# Mutating a minibinder against a SecDF P1 head subdomain protein

The target was a SecDF P1 head subdomain-containing protein from Bacteroidales, possibly a single domain of it. The binder was a helical miniprotein of 77 residues.

Target sequence: MKRIRISIIACLILGACSSVHRVNGWYPVTDEPDNRIEGKAIVTTEDFDIATLDTVFYPDMAVIEGRLKADKLQKWADATESRIGKRIGFVFKDSVIMSPTINCRIESGSFTINSEDRNLILEIYNSLNNSSE

Starting binder: EIKELLKELEEIVKKYKGPDTEEVLDKFKSPAKNSNSFFKYFFKKAIKELKEVDSPEEAYKILKEALELILFNINNQ

In silico complex, binder last:
């Protein structure tokens, strides 16, 4: 009886937490037309070292220029090499924001997150700064 | 406008006189033929950064990163 009551309380707490989905990050994505997320994150936003916002240079979009932490460079390089000709997607709040085709092995750890939806890019950028604690 | 940026990039790269930097510079020419606003942005950024460094190794890293970002965005409009 006591363990059942504790489990009920824990389920209610977990039920509230279950509204939290995939961690934001870069994922493998299926080819068009579906753009489905294929498995686990390649890297997450916790793996980002630097992110800078540019809303001025591109008249039609906002751009986040990002770079991964040093200990994630090898993982990113290997993943981008294995996915040449295939897609990855940036996932934010369970949505694929952009899904570029990989054209080369990327060794610098650099990427962009870009959209014509400037408010979305600003929301993503603010999320990155808030999680940098 | 891309042609002007390529000329400026070529002039800066000349001071490093390395086969590695010349090889990377040649790889910019193909994307420049299909360029959009991302090529212009990353060219300008690379040119600015190259003016601030003195070593061939740092110049190579700057060029390589710029090329990788251009290729990351080449089909993403």
């Amino acid at each position: 009886m006591k363990r059942i009551r504790i489990s009920i309380i824990a389920c209610l707490i977990l039920g509230a937490c279950s509204s939290v989905h995939r961690v934001n990050g870069w994922y493998p994505v299926t080819d068009e037309p579906d753009n489905r997320i294929e498995g686990k994150a390649i890297v997450t936003t916790e793996d980002f070292d630097i992110a800078t916002l540019d809303t001025v240079f591109y008249p039609d979009m906002a751009v986040i220029e990002g770079r991964l932490k040093a200990d994630k460079l090898q993982k990113w390089a290997d993943a981008t090499e294995s996915r040449i000709g295939k897609r990855i997607g940036f996932v934010f709040k369970d949505s694929v924001i952009m899904s570029p085709t990989i054209n080369c092995r990327i060794e610098s750890g650099s990427f962009t997150i870009n959209s014509e939806d400037r408010n979305l890019i600003l929301e993503i950028y603010n999320s990155l700064n808030n999680s940098s604690e | 406008e891309i042609k002007e940026l390529l000329k400026e990039l070529e002039e800066i790269v000349k001071k490093y006189k390395g086969p590695d930097t010349e090889e990377v510079l040649d790889k910019f020419k193909s994307p420049a033929k299909n360029s959009n606003s991302f090529f212009k942005y990353f060219f300008k950024k690379a040119i600015k950064e190259l003016k601030e460094v003195d070593s061939p190794e740092e110049a190579y890293k700057i060029l390589k990163e710029a090329l990788e970002l251009i290729l990351f965005n080449i089909n993403n409009q």

The site combined strands and loops. Binder helix 3 lay against the target's F57, Y58, M61 and V63, near the acidic D54 and E65. Helix 4 lay along the target's stretch from P100 to T112.

All structures and effects on binding here are a model's predictions, presumably reasonable but never measured. Each mutant was made from the best design so far, called the baseline, and compared with it. Residues belong to the binder unless assigned to the target.

## F38W, F42Y and N73K

F38 packed against target Y58, M61, V63 and N114. F42 only grazed the target, and N73 hydrogen-bonded to target T112. The mutant ranked far worse, with no reliable placement on the target. Tryptophan may have crowded the patch, or lysine may have spoiled the hydrogen bond.

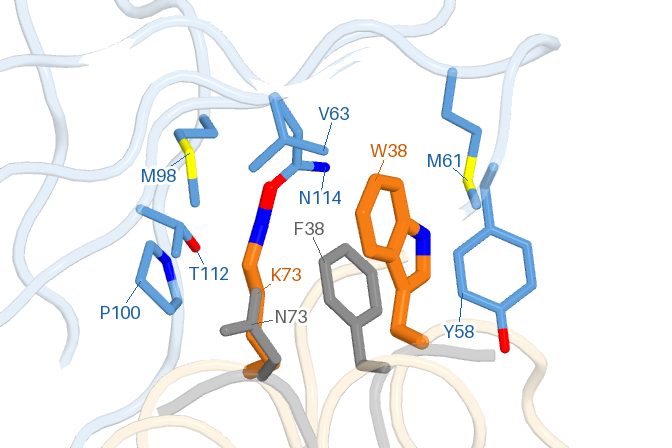
F38W and N73K near target Y58, M61, V63 and T112, with old side chains gray, new ones orange and target residues blue. The close-ups each come from a single predicted structure, whose polar contacts are dashed; only those that persist from model to model count as bonds in the text.

## S37K, Y41K and F72K

S37 touched target Y58. Y41 hydrogen-bonded to target D54 and E65, and F72 sat among the target's W26, I88, P100, I102, I106, F111 and T112. The modelled interaction became much weaker, and the binder's position was uncertain. A charge in the largely hydrophobic pocket around F72 was a plausible cause, though not an isolated one.

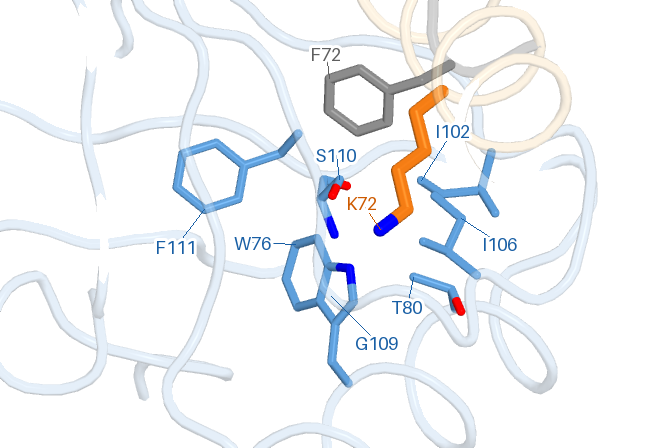
F72K, laid onto the earlier design's pose, near target I102, I106 and F111.

## Y41D, E68S and L69F

Besides its hydrogen bonds, Y41 packed against target F57 and Y58. E68 hydrogen-bonded to target S108 and the backbone of E107 and S108, while L69 rested on target S110 and F111. These mutations were expected to hurt badly, and no trustworthy complex emerged. Aspartate may have repelled the target's acids, and serine was probably too short to reach the loop.

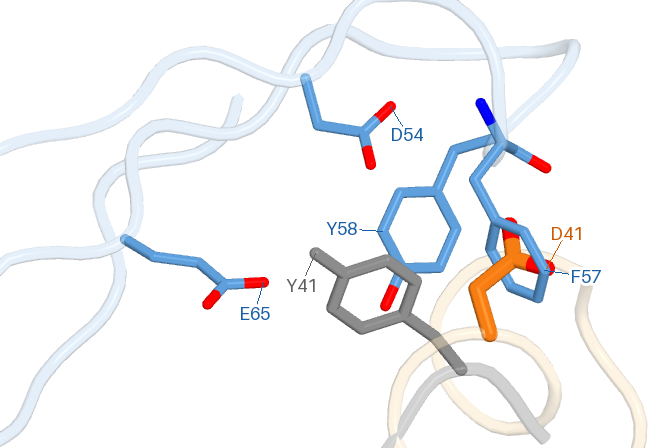
Y41D, laid onto the earlier design's pose, near target D54, F57, Y58 and E65.

## Y41W, E65H and F72T

Y41 linked two target acids, binder E65 formed a salt bridge with target R67, and F72 filled the pocket. This mutant ranked far below the baseline and could not be docked with confidence. Losing a hydroxyl, a negative charge and a buried ring together left several possible explanations.

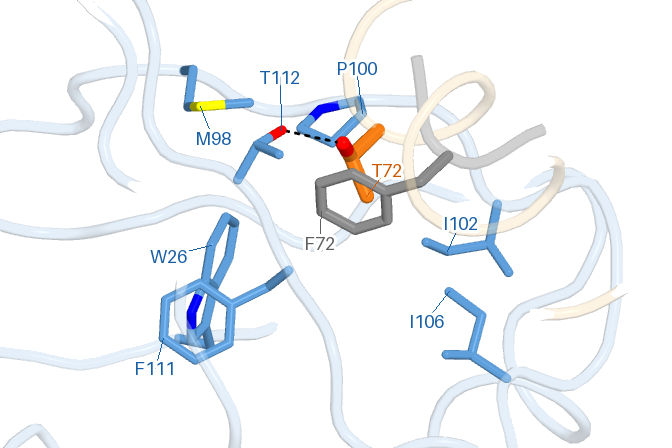
F72T near target W26, P100, I106 and F111.

## E68D, L69D and L71K

E68 held the target's loop at E107 and S108, and L69 covered target S110 and F111. L71 touched target C104 and made a backbone hydrogen bond with target N103. The predicted interaction weakened greatly, leaving no dependable pose. Replacing both leucines with charged residues probably cost helix 4 much of its nonpolar packing.

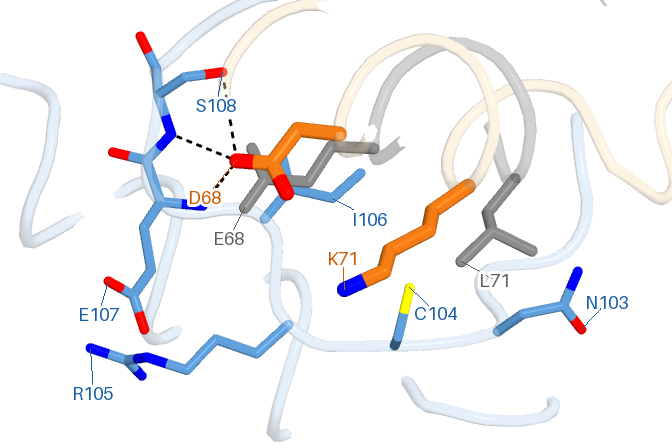
E68D and L71K beside the target loop from N103 to S108.

## E68A and F72T

E68 and F72 both packed against target I106, one from the loop side and one within the pocket. The pair was expected to hurt severely, and the binding geometry was unresolved. Alanine offers no side-chain hydrogen bonds and threonine is much smaller than phenylalanine, so either loss could have mattered.

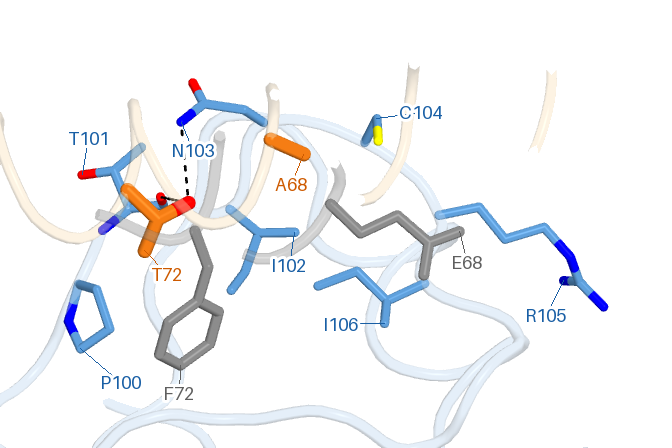
F72T and E68A beside target residues P100 to I106.

## F38Y, F72L and I74N

F38 covered the patch around target M61 and V63, F72 occupied the pocket, and I74 brushed target N103. The mutant ranked worse. Y38 gained a hydrogen bond to target N114 but left Y58 and V63. L72 reached only target P100 and I106, and N74 made no lasting contact. Although K64 gained a salt bridge with target E107, the thinner packing suggested that hydrophobicity alone was not enough at position 72.

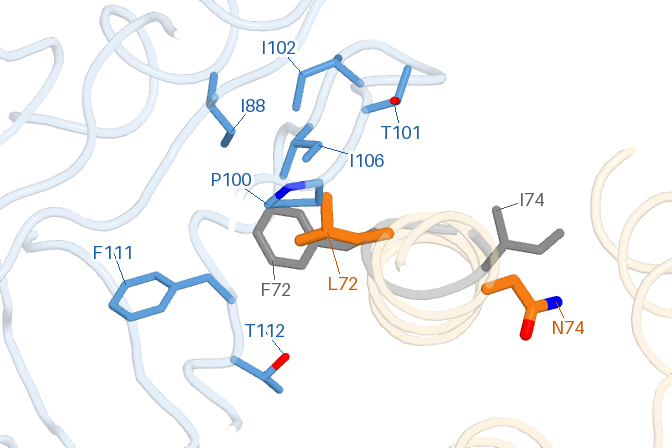
F72L and I74N near target P100, I102, I106 and F111.

## F38L, E68F and N73S

F38 supplied aromatic packing, while E68 and N73 hydrogen-bonded to target S108 and T112, respectively. A much weaker modelled interaction followed, without a credible pose. Phenylalanine could not have reproduced the glutamate's hydrogen bonds, and the smaller side chains at 38 and 73 may have added to the loss.

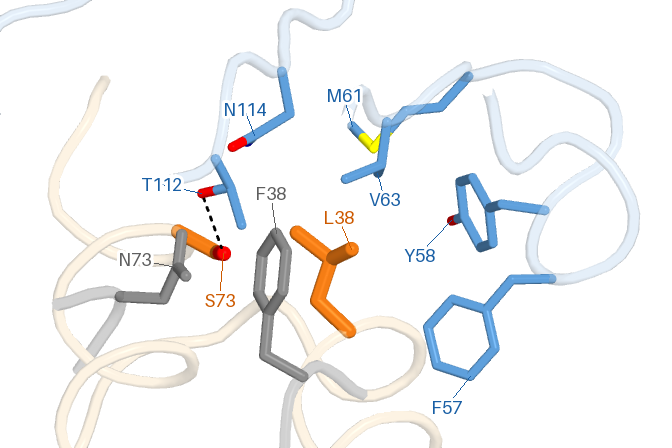
F38L and N73S near target M61, V63, T112 and N114.

## S37G, E68Q and F72Y

S37 lay against target Y58, E68 bound the target's loop, and F72 was enclosed by mostly nonpolar target side chains. The mutant ranked far worse and had no well-defined placement. Even similar side chains can differ importantly: tyrosine adds a hydroxyl that is costly to bury, and glutamine removes a charge. Glycine may also have loosened helix 3.

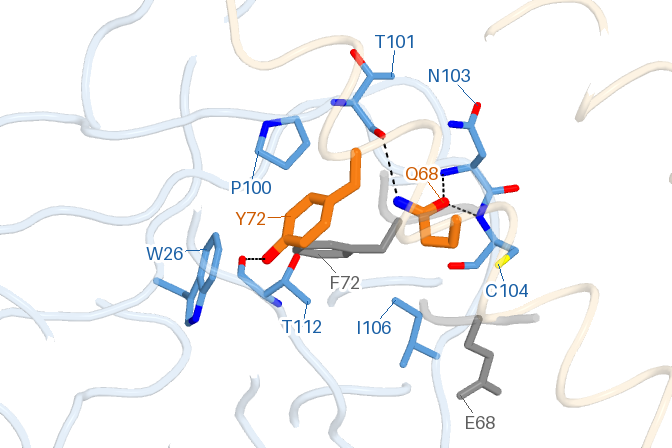
F72Y and E68Q near target W26, P100, I106 and T112.

## T21I and N75D

T21, in helix 2, had no steady contact with the target, and N75, in the terminal loop, brushed target N103. Together the mutations were expected to help, and this mutant became the baseline. I21 stayed off the interface, and D75 lightly touched target T101 and N103. K44 and K64 lost their packing against target F57 and E107, respectively. The contacts did not explain the gain.

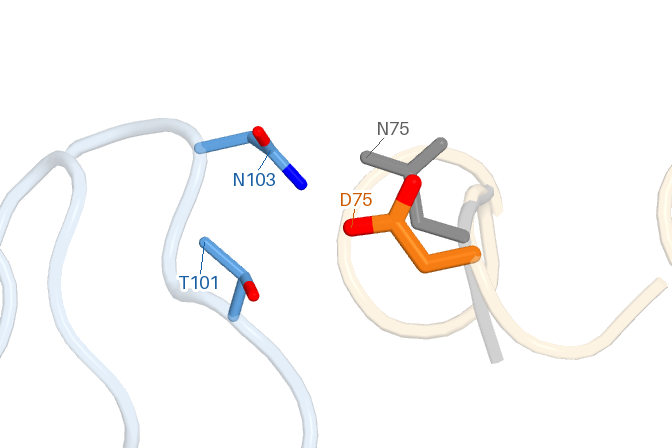
N75D near target T101 and N103.

## Y41D, F42L and D75E

Y41 bonded to target D54 and E65, whereas F42 and D75 made only glancing contacts. The modelled interaction got weaker. D41 still touched target F57 and Y58 but lost both hydrogen bonds. L42 packed on target Y58 and E75 on target T101, while F72 traded target I88 and T112 for I102. An acid replacing a hydrogen-bond donor beside two target acids was a likely liability.

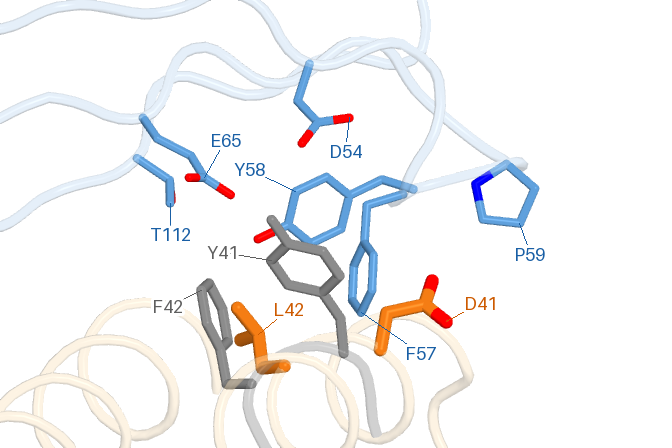
Y41D and F42L near target D54, F57, Y58 and E65.

## F38N, K64S and E65D

F38 packed around target M61 and V63, and K64 grazed target E107. Binder E65 paired with target R67 and hydrogen-bonded to target S110. This combination ranked worse. N38 hardly reached its patch, S64 had no steady contact, and D65 retained only the salt bridge. D75 gained a hydrogen bond to target N103, but the shorter side chains apparently gave up too much.

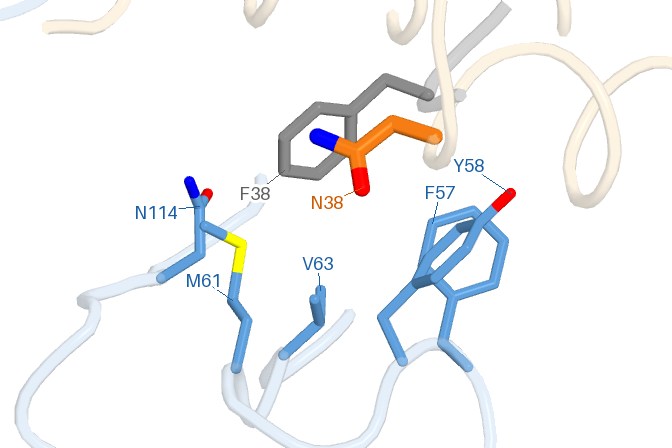
F38N near target F57, Y58, M61 and V63.

## S37K, P56A and N76Q

S37 now only skimmed target F57 and Y58. P56, in helix 4, made no steady contact, and N76 brushed target M98 and N114. The modelled interaction got stronger, so all three mutations were carried forward. K37 packed against target Y58 and M61, and F42 gained contact with target T112. A56 remained off the interface, and Q76 remained peripheral.

Lysine's long carbon chain may have improved packing, or alanine may have steadied the helix. S37K had also appeared with Y41K and F72K, which now looked the likelier causes of that loss.

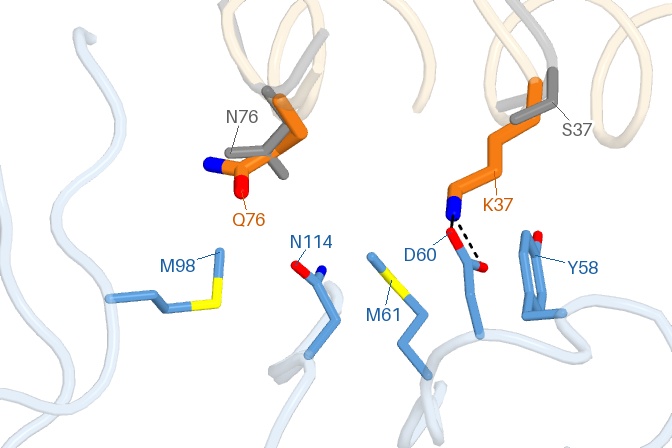
S37K and N76Q near target Y58, M61, M98 and N114.

## E65D, E68N and Q76N

Binder E65 engaged target R67, S108 and S110, E68 bonded to the target's E107 and S108, and Q76 grazed target M98 and N114. These shortenings were expected to hurt. D65 kept the salt bridge and bonded to both serines, while N76 barely reached target N114. N68 switched to the backbone of target R105, and F72 lost contact with target I106. The altered grip on the loop may explain the decline.

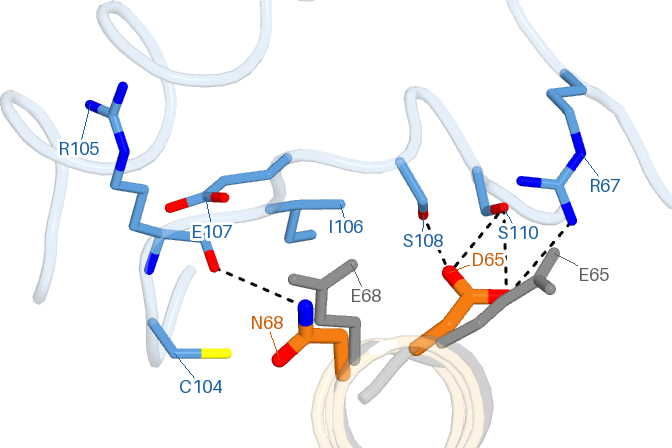
E68N and E65D near target R67, R105, S108 and S110.

## F38Y, Y41F and K45A

F38 packed on target M61, V63 and N114. Y41 bonded to target D54 and E65, and K45 formed a salt bridge with that same glutamate. The mutant ranked below the baseline. Y38 touched target Y58 and M61, F41 packed without hydrogen bonding, and A45 lost contact. Leaving the target's acids without these polar partners probably contributed.

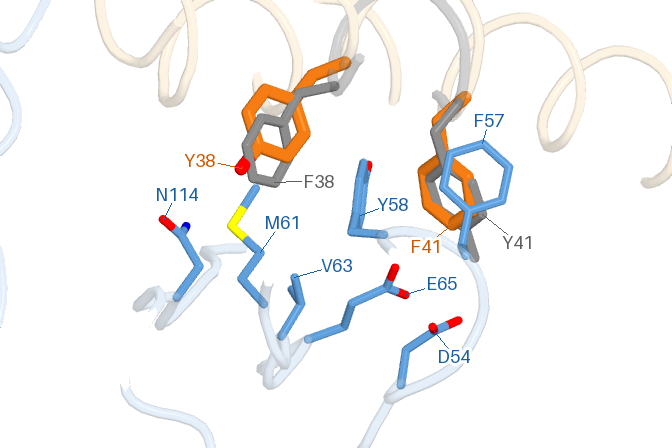
Y41F and F38Y near target D54, Y58, M61 and E65.

## K37E, E65M and D75F

K37 rested on target Y58 and M61, binder E65 bonded to target R67 and S110, and D75 grazed target T101. The predicted interaction became far weaker. E37 kept only target Y58, and F75 packed on target N103. M65 touched target R67 and S108 without polar bonds, and Y41 lost its bond to target D54. The added nonpolar contacts apparently could not replace the polar ones.

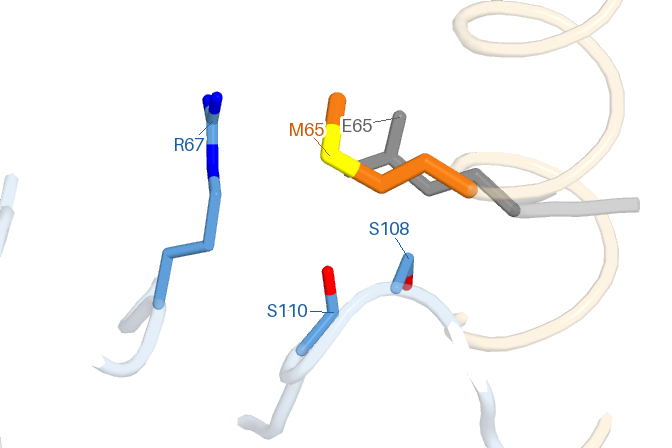
E65M near target R67, S108 and S110.

## K17I, E49K and I74L

Neither K17, in a loop, nor E49, in helix 3, contacted the target steadily, and I74 just brushed target N103. The mutant ranked better and became the baseline. I17 and K49 stayed off the interface, and L74 still only brushed target N103. These contacts offered no explanation, though an effect on the binder's own fold was possible.

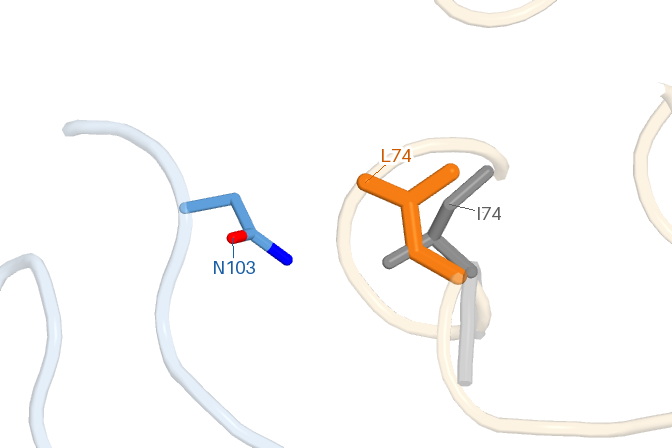
I74L near target N103.

## D20E, S30D and F39I

D20 and S30, in helix 2, and F39, in helix 3, had no stable target contacts. The mutations were expected to hurt greatly. None of the new side chains engaged the target either, but helix 3 contacts rearranged. K37 and F38 left target F57, and Y41 left target V56, while K37 and K45 gained salt bridges to target E116 and D54, respectively. A change in the binder's internal packing may have shifted the helix.

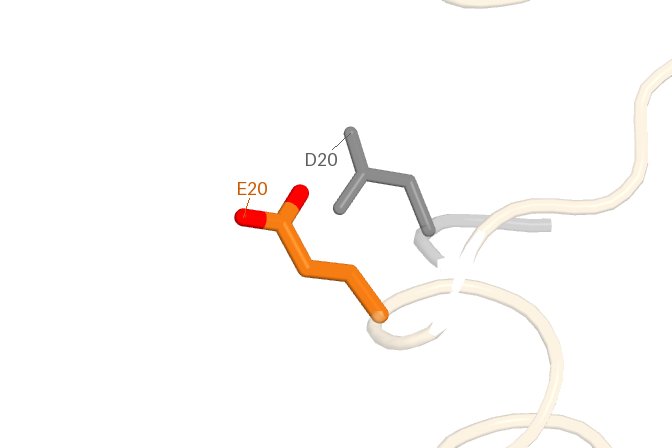
D20E, with the old binder laid onto the new pose and no target residue close enough to draw.

## What the predictions favor

The best design combined K17I, T21I, S37K, E49K, P56A, I74L, N75D and N76Q. It ranked far better than the start, with a confidently predicted interface.

Final binder: EIKELLKELEEIVKKYIGPDIEEVLDKFKSPAKNSNKFFKYFFKKAIKKLKEVDSAEEAYKILKEALELILFNLDQQ

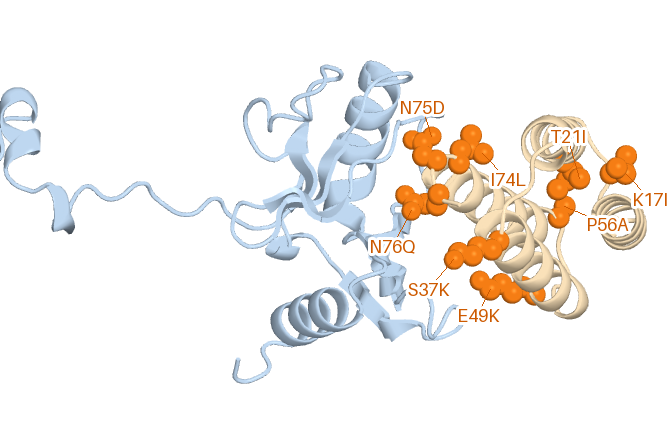
The final complex, with the target pale blue, the binder pale orange and side chains that differ from the start as orange spheres.

No mutation was tested alone, so these preferences are inferences. On helix 4, the predictions favor phenylalanine at 72, filling the pocket lined by target W26, I88, P100, I106 and F111. Around it they favor glutamate at 68 for the target's loop backbone, glutamate at 65 for target S108 and S110, leucines at 69 and 71, and asparagine at 73 for target T112. In the final model, D75 and Q76 added hydrogen bonds to target T101 and N114, respectively.

On helix 3, they favor phenylalanine at 38 against target M61 and V63, with lysine at 37 packing alongside. The target's acids appear to want complementary partners: the Y41 hydroxyl for D54 and E65, and the K45 charge for E65.

The predictions argue against smaller or more polar residues at 72, shortening or neutralizing the glutamates at 65 and 68, and removing the hydroxyl at 41. Positions away from the interface also call for care, since mutations there accompanied both predicted gains and a large predicted loss.